User: The target is a NifU family protein from Myxococcia.

Target sequence: MTAVSIPEGQGALRALVDTVLAPLVAKDGGILQWVRRVDGVVEVSLSGACLGCPAQRDTADAVLLPAMRAVDPSVTSVRVVPRFLP

Starting minibinder: SAAELSIEEKLEVLAAIFAALLEQLRELAADNEEDREIVREAAEEFSRKLTEAIERAREEGDPADVDDIIDVIVEVIRLFKRLRRRKRARERQ

Here is the predicted structure of the unmutated complex.
Amino acid sequence: MTAVSIPEGQGALRALVDTVLAPLVAKDGGILQWVRRVDGVVEVSLSGACLGCPAQRDTADAVLLPAMRAVDPSVTSVRVVPRFLP
Amino acid sequence: SAAELSIEEKLEVLAAIFAALLEQLRELAADNEEDREIVREAAEEFSRKLTEAIERAREEGDPADVDDIIDVIVEVIRLFKRLRRRKRARERQ
């Protein structure tokens, strides 16, 4: 079975966030930014009155995780962190 | 030099997001007959819109056409939020 590879490494996930997911979030009035990846966990910041609202974090997980797993199946979860945390 | 997604790769990811969201809509509506009908009708409309937008984007190759696909996905997300509110209301009685 030949697997179709999307660009390797963290660069492809970063590109997904910057060129696909951030525009998607912007249409809903928010700002999505890449923070980092630690093992299978990708951390992003999400602000505005959109997917990043505390009451809507379950919905954000329903969008962000499937998209990231489509690019890199080794992603196990997505974590939304505040922009200003160390 | 930088890792960037081609327009075709963007279309593939957007289609994957759409399919995943439709499955989640169906799961969210599974316990309520009225919501199941809402999802069935919406899935037909969203799928038609998405197919037309993807065809246009492939023919023109214009980054602006990707925005049309994103718009369909935003509509799906908004329906998801609506049905989640409806389900939570049912669980409270």

Reply: All structures and binding effects described here are model predictions, not laboratory measurements.

User: What does the substitution L5F do in the binder?

Reply: L5 sits in a loop, against the target's A15 and L16. The variant scores below the starting sequence, which remains the working design. F5 keeps A15 but trades L16 for target V20, so the ring may fit this spot less well than leucine.

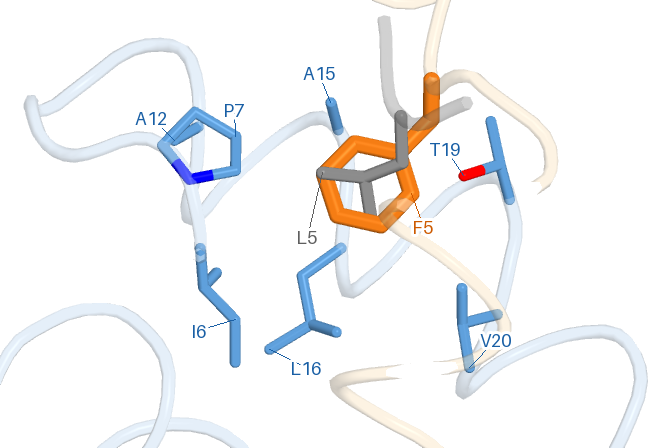
L5F near target A15, L16 and V20, with the old side chain gray, the new one orange and target residues blue. In every panel, a dashed line is a polar contact in that particular model; a bond that most other predictions lack is treated as absent in the text.

User: And A20S, in helix 1?

Reply: A20 rests on target P66. Serine scores above the working design and is carried forward. It keeps that contact and hydrogen-bonds to the backbone of target A62, while binder K81 reaches target G52. The hydroxyl probably helps by adding a polar anchor with little bulk.

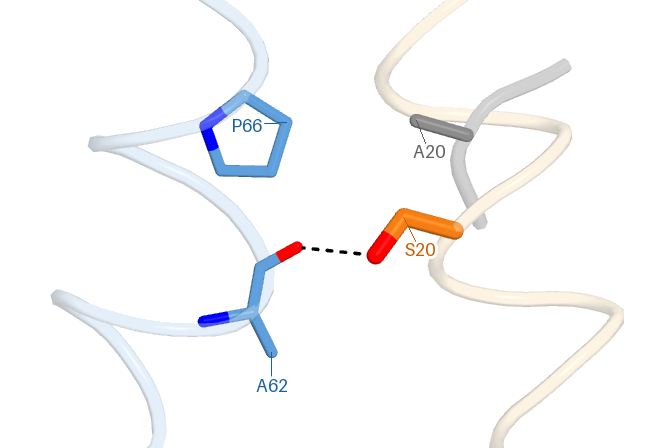
A20S beside target A62 and P66.

User: What about F80M, in helix 3?

Reply: F80 has no consistent contact with the target. This step scores above the working design, so M80 stays. It lies against target G52, perhaps because a flexible chain can settle onto that loop where a rigid ring cannot.

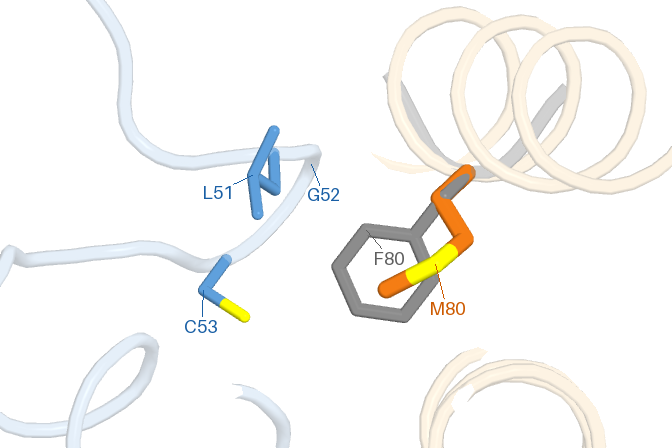
F80M with target L51, G52 and C53.

User: How does A3F fare?

Reply: A3, in the binder's opening loop, touches target G11. The result is about level with the working design, and alanine stays. F3 also reaches target A12, with no evident benefit.

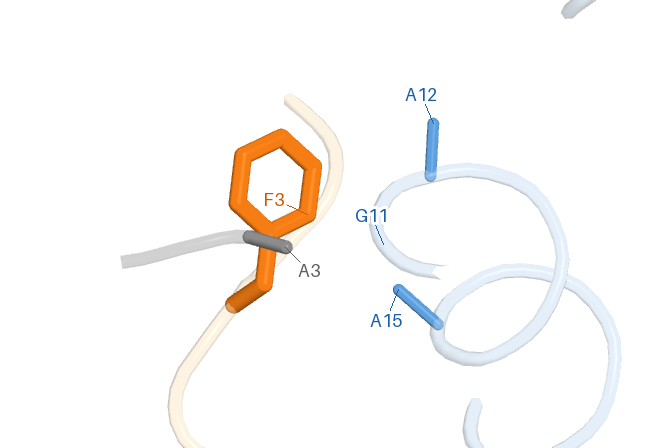
A3F near target G11, A12 and A15.

User: What happens with R84T?

Reply: R84, in helix 3, hydrogen-bonds to the backbone of target G52 and leans on C53 and P54. Threonine scores below the working design and is dropped. It appears too short to reach the target loop, and binder M80 and L5 also lose target G52 and V71, respectively.

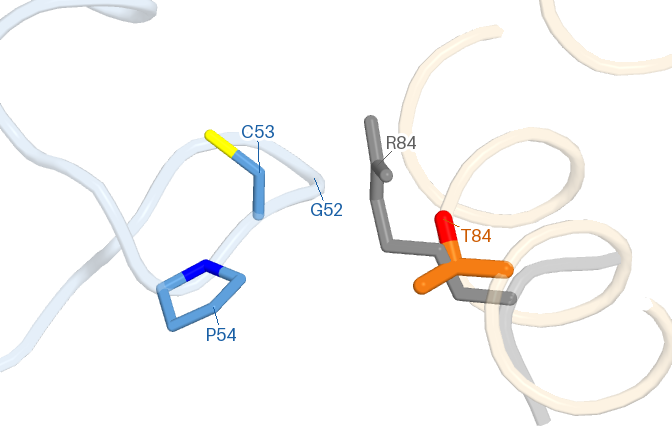
R84T with target G52, C53 and P54.

User: And Q24A together with I70M?

Reply: Q24 in helix 1 touches target A62, and I70 in helix 3 meets target L24 and K27. The pair scores about the same as the working design and is not kept. Alanine gives up the contact, while M70 adds target V20 and P23. Gains and losses may cancel, or neither substitution may matter much.

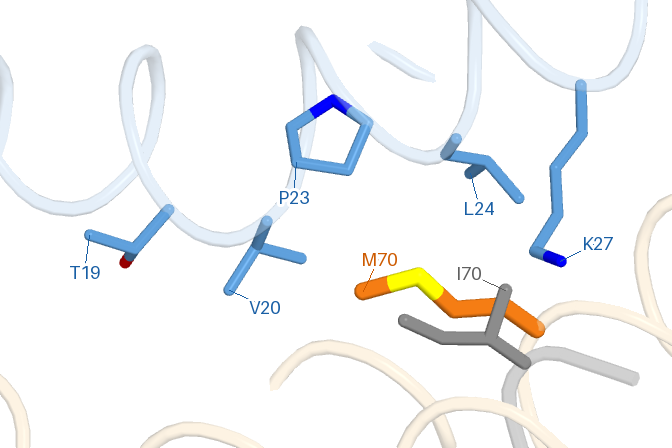
I70M among target V20, P23, L24 and K27.

User: What does R84Y do?

Reply: The arginine holds target G52, C53 and P54. Tyrosine scores below it, so R84 remains. The ring still covers C53 and P54 but makes no hydrogen bond to G52, suggesting that packing alone cannot replace arginine's polar tip.

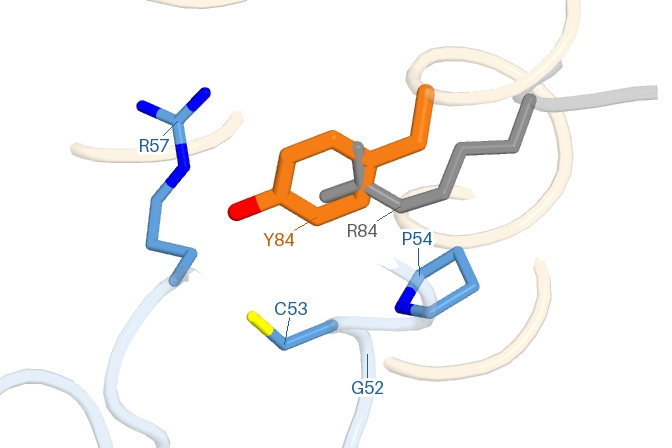
R84Y near target G52, C53, P54 and R57.

User: How about L5Y with I73V?

Reply: L5 now touches target A15, L16 and V71, and I73 in helix 3 touches target L24. This step scores below the working design and is set aside. Y5 hydrogen-bonds to the backbone of target A12 but loses V71, while V73 keeps L24. Binder A3, V13 and I17 lose contacts as others form elsewhere. The ring may shift the binder, though valine's share is unknown.

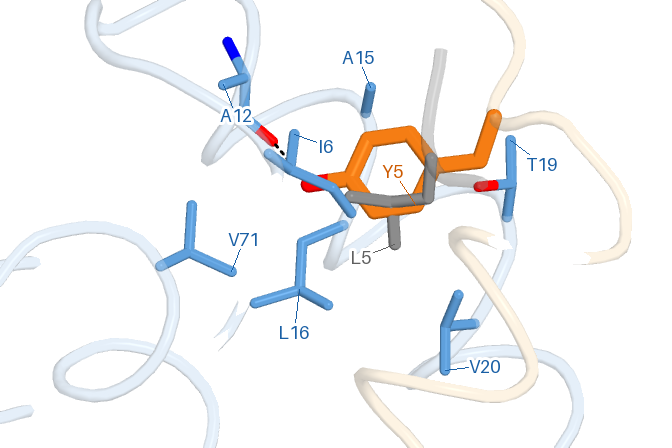
L5Y among target A12, A15, L16 and V71.

User: And A3Y with V74D?

Reply: A3 meets target G11, and V74 in helix 3 lies against target K27. The variant scores roughly level with the working design, which stays unchanged. Y3 adds target A12. D74 still touches K27 but sits near target D28, so attraction to the lysine may offset repulsion from the aspartate.

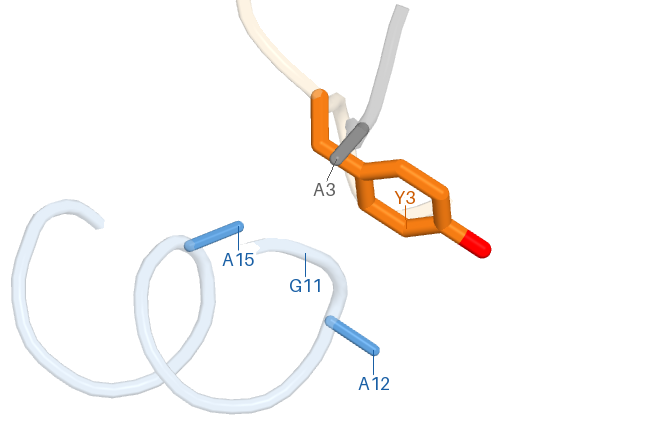
A3Y beside target G11, A12 and A15.

User: What comes of L5F plus E45R?

Reply: L5 contacts target A15, L16 and V71, whereas E45 in helix 2 has no lasting target contact. Together the substitutions score far below the working design, and both are dropped. F5 loses A15, and binder A3, V13 and I17 again lose contacts. R45 does not engage the target, so the contacts leave its role unexplained.

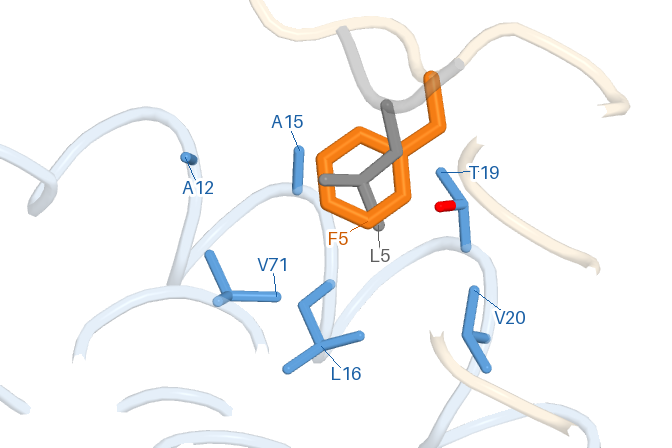
L5F with target A15, L16 and V71.

User: What about Q24E and I77V?

Reply: Q24 touches target A62, and I77 in helix 3 touches target L51. The pair scores on a par with the working design and is not adopted. Both new residues keep their partners, which may be why these modest changes are tolerated.

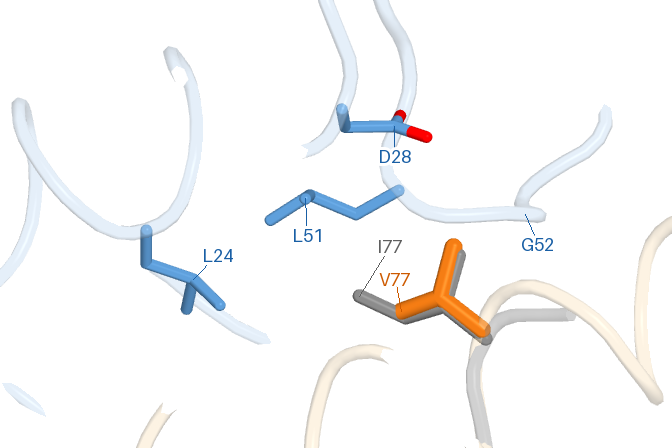
I77V near target L24, D28, L51 and G52.

User: And R84V?

Reply: R84 bonds to the target's G52 backbone and rests on C53 and P54. Valine scores far below the working design and is discarded. It loses all of those contacts, probably for lack of reach. The contacts do not explain why the drop is larger than with threonine.

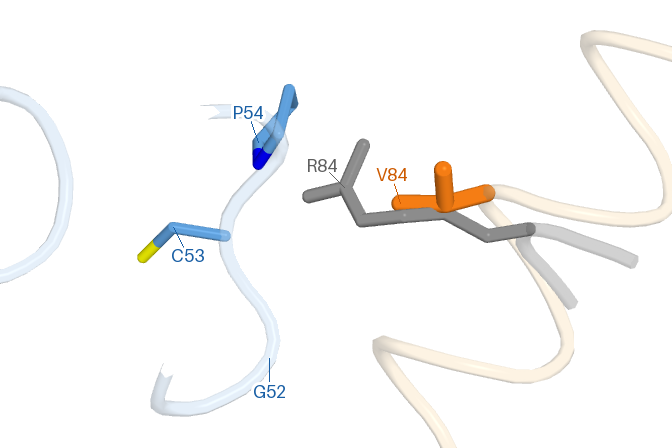
R84V with target G52, C53 and P54.

User: How does I70N do?

Reply: I70 lies on target L24 and K27. Asparagine scores about the same, and the working design keeps isoleucine. N70 touches the same residues, so this position seems not to require a hydrophobic side chain.

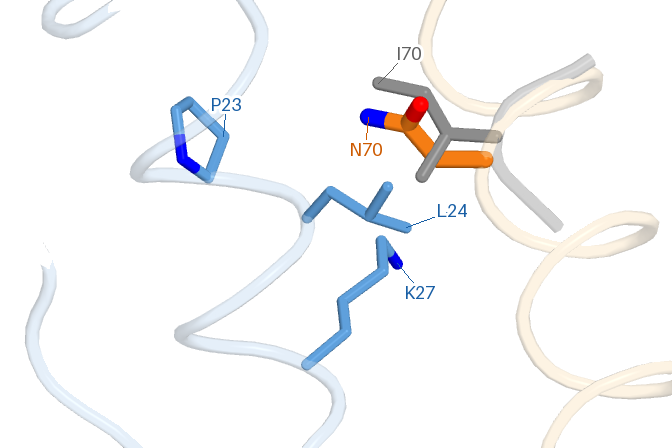
I70N beside target P23, L24 and K27.

User: What if L5F comes with K81R?

Reply: L5 sits against target A15, L16 and V71. K81, in helix 3, forms a salt bridge with target D28 and touches G52. The combination scores far below the working design and is left behind. F5 exchanges A15 and V71 for target V20, R81 keeps the bridge but loses G52, and binder S20 loses its hydrogen bond. Every variant with a ring at position 5 falls short, which points to phenylalanine, though R81 may contribute.

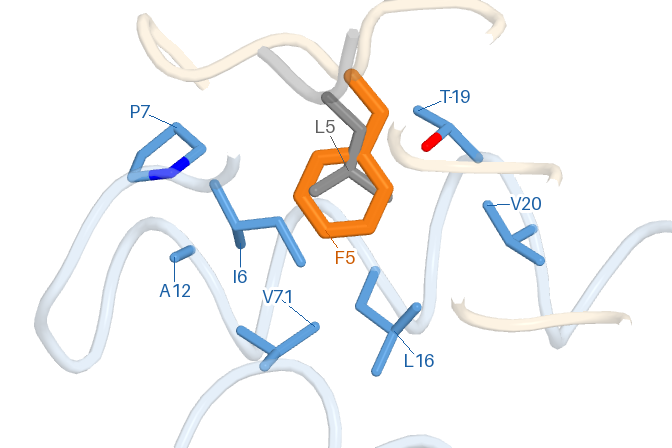
L5F among target L16, V20 and V71.

User: And A16I with R88L?

Reply: A16 in helix 1 only grazes target P66, and R88 in helix 3 has no stable target contact. This step scores above the working design, and both substitutions are carried forward. I16 now sits against P66, while L88 makes no lasting contact. Fuller hydrophobic cover of the proline is a plausible reason, but neither change is tested alone.

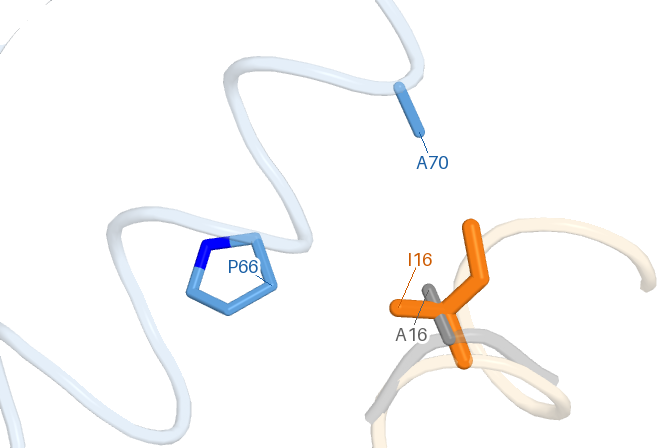
A16I near target P66 and A70.

User: What do I7V and I70M do together?

Reply: I7 in helix 1 has no regular target partner, and I70 meets target L24 and K27. The result is about even with the working design, so neither is kept. V7 gains no partner. M70 again extends to target V20 and P23, while binder L21 loses target V63. Extra reach here seems to bring little.

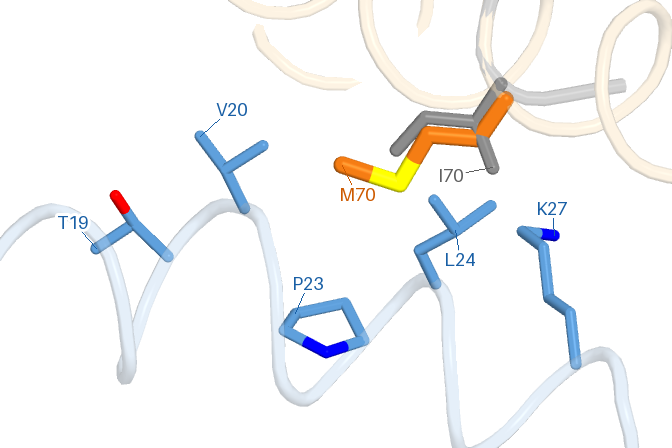
I70M with target V20, P23, L24 and K27.

User: What about I77M?

Reply: I77 rests on target L51. Methionine scores below the working design, so isoleucine stays. M77 additionally touches target L24, D28 and T59, but binder I17 loses L24, and binder M80 and K81 lose target G52. The longer chain may crowd its neighbours off the target, whereas the smaller valine is tolerated.

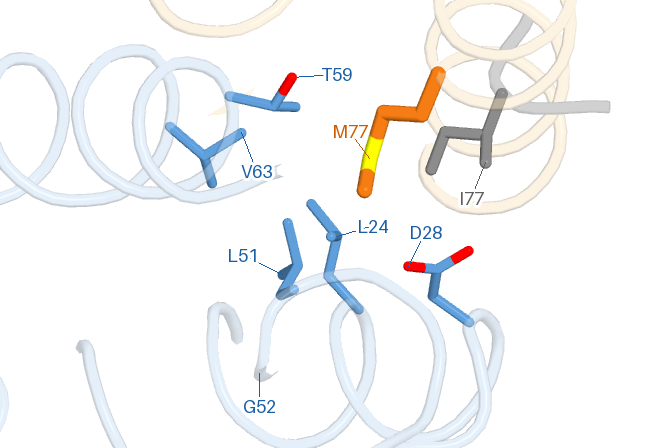
I77M among target L24, D28, L51, G52 and T59.

User: Which design is best overall?

Reply: The one carrying A16I, A20S, F80M and R88L. It scores far above the start, and its interface is predicted with confidence.

Final sequence: SAAELSIEEKLEVLAIIFASLLEQLRELAADNEEDREIVREAAEEFSRKLTEAIERAREEGDPADVDDIIDVIVEVIRLMKRLRRRKLARERQ

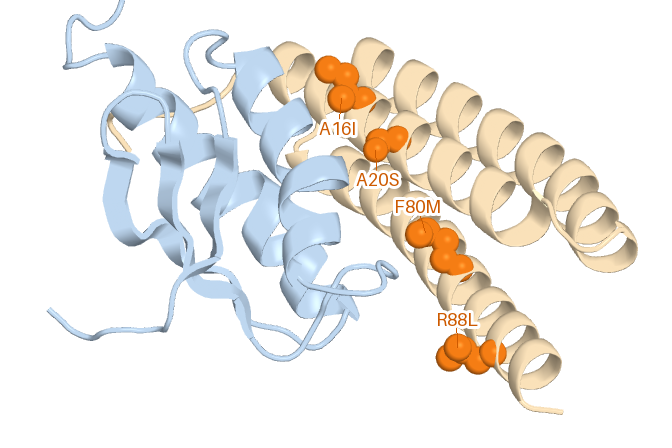
The final complex, with the target pale blue, the binder pale orange and side chains that differ from the start as orange spheres.

User: What does this target want from a binder?

Reply: The predictions favor hydrophobic packing on the target's helices: binder L5 on A15 and L16, binder V13, L14, I17 and L21 across L16, V20, L24, V63 and A67, and binder I73 on L24. They also favor serine at 20 to bond with target A62's backbone, and probably isoleucine at 16 over target P66.

Along the target loop from L51 to P54, they favor a branched aliphatic residue at 77, methionine at 80 and arginine at 84, which combines reach with a backbone hydrogen bond. Binder D71 and K81 add modelled salt bridges to target K27 and D28, although no step isolates their value.

The predictions argue against aromatic rings at binder position 5, replacing R84, and methionine at 77. Positions 3, 24, 70 and 74 tolerate the substitutions tried without benefiting from them. Touching more of the target is not enough to improve predicted binding, particularly when neighbouring contacts are lost in exchange.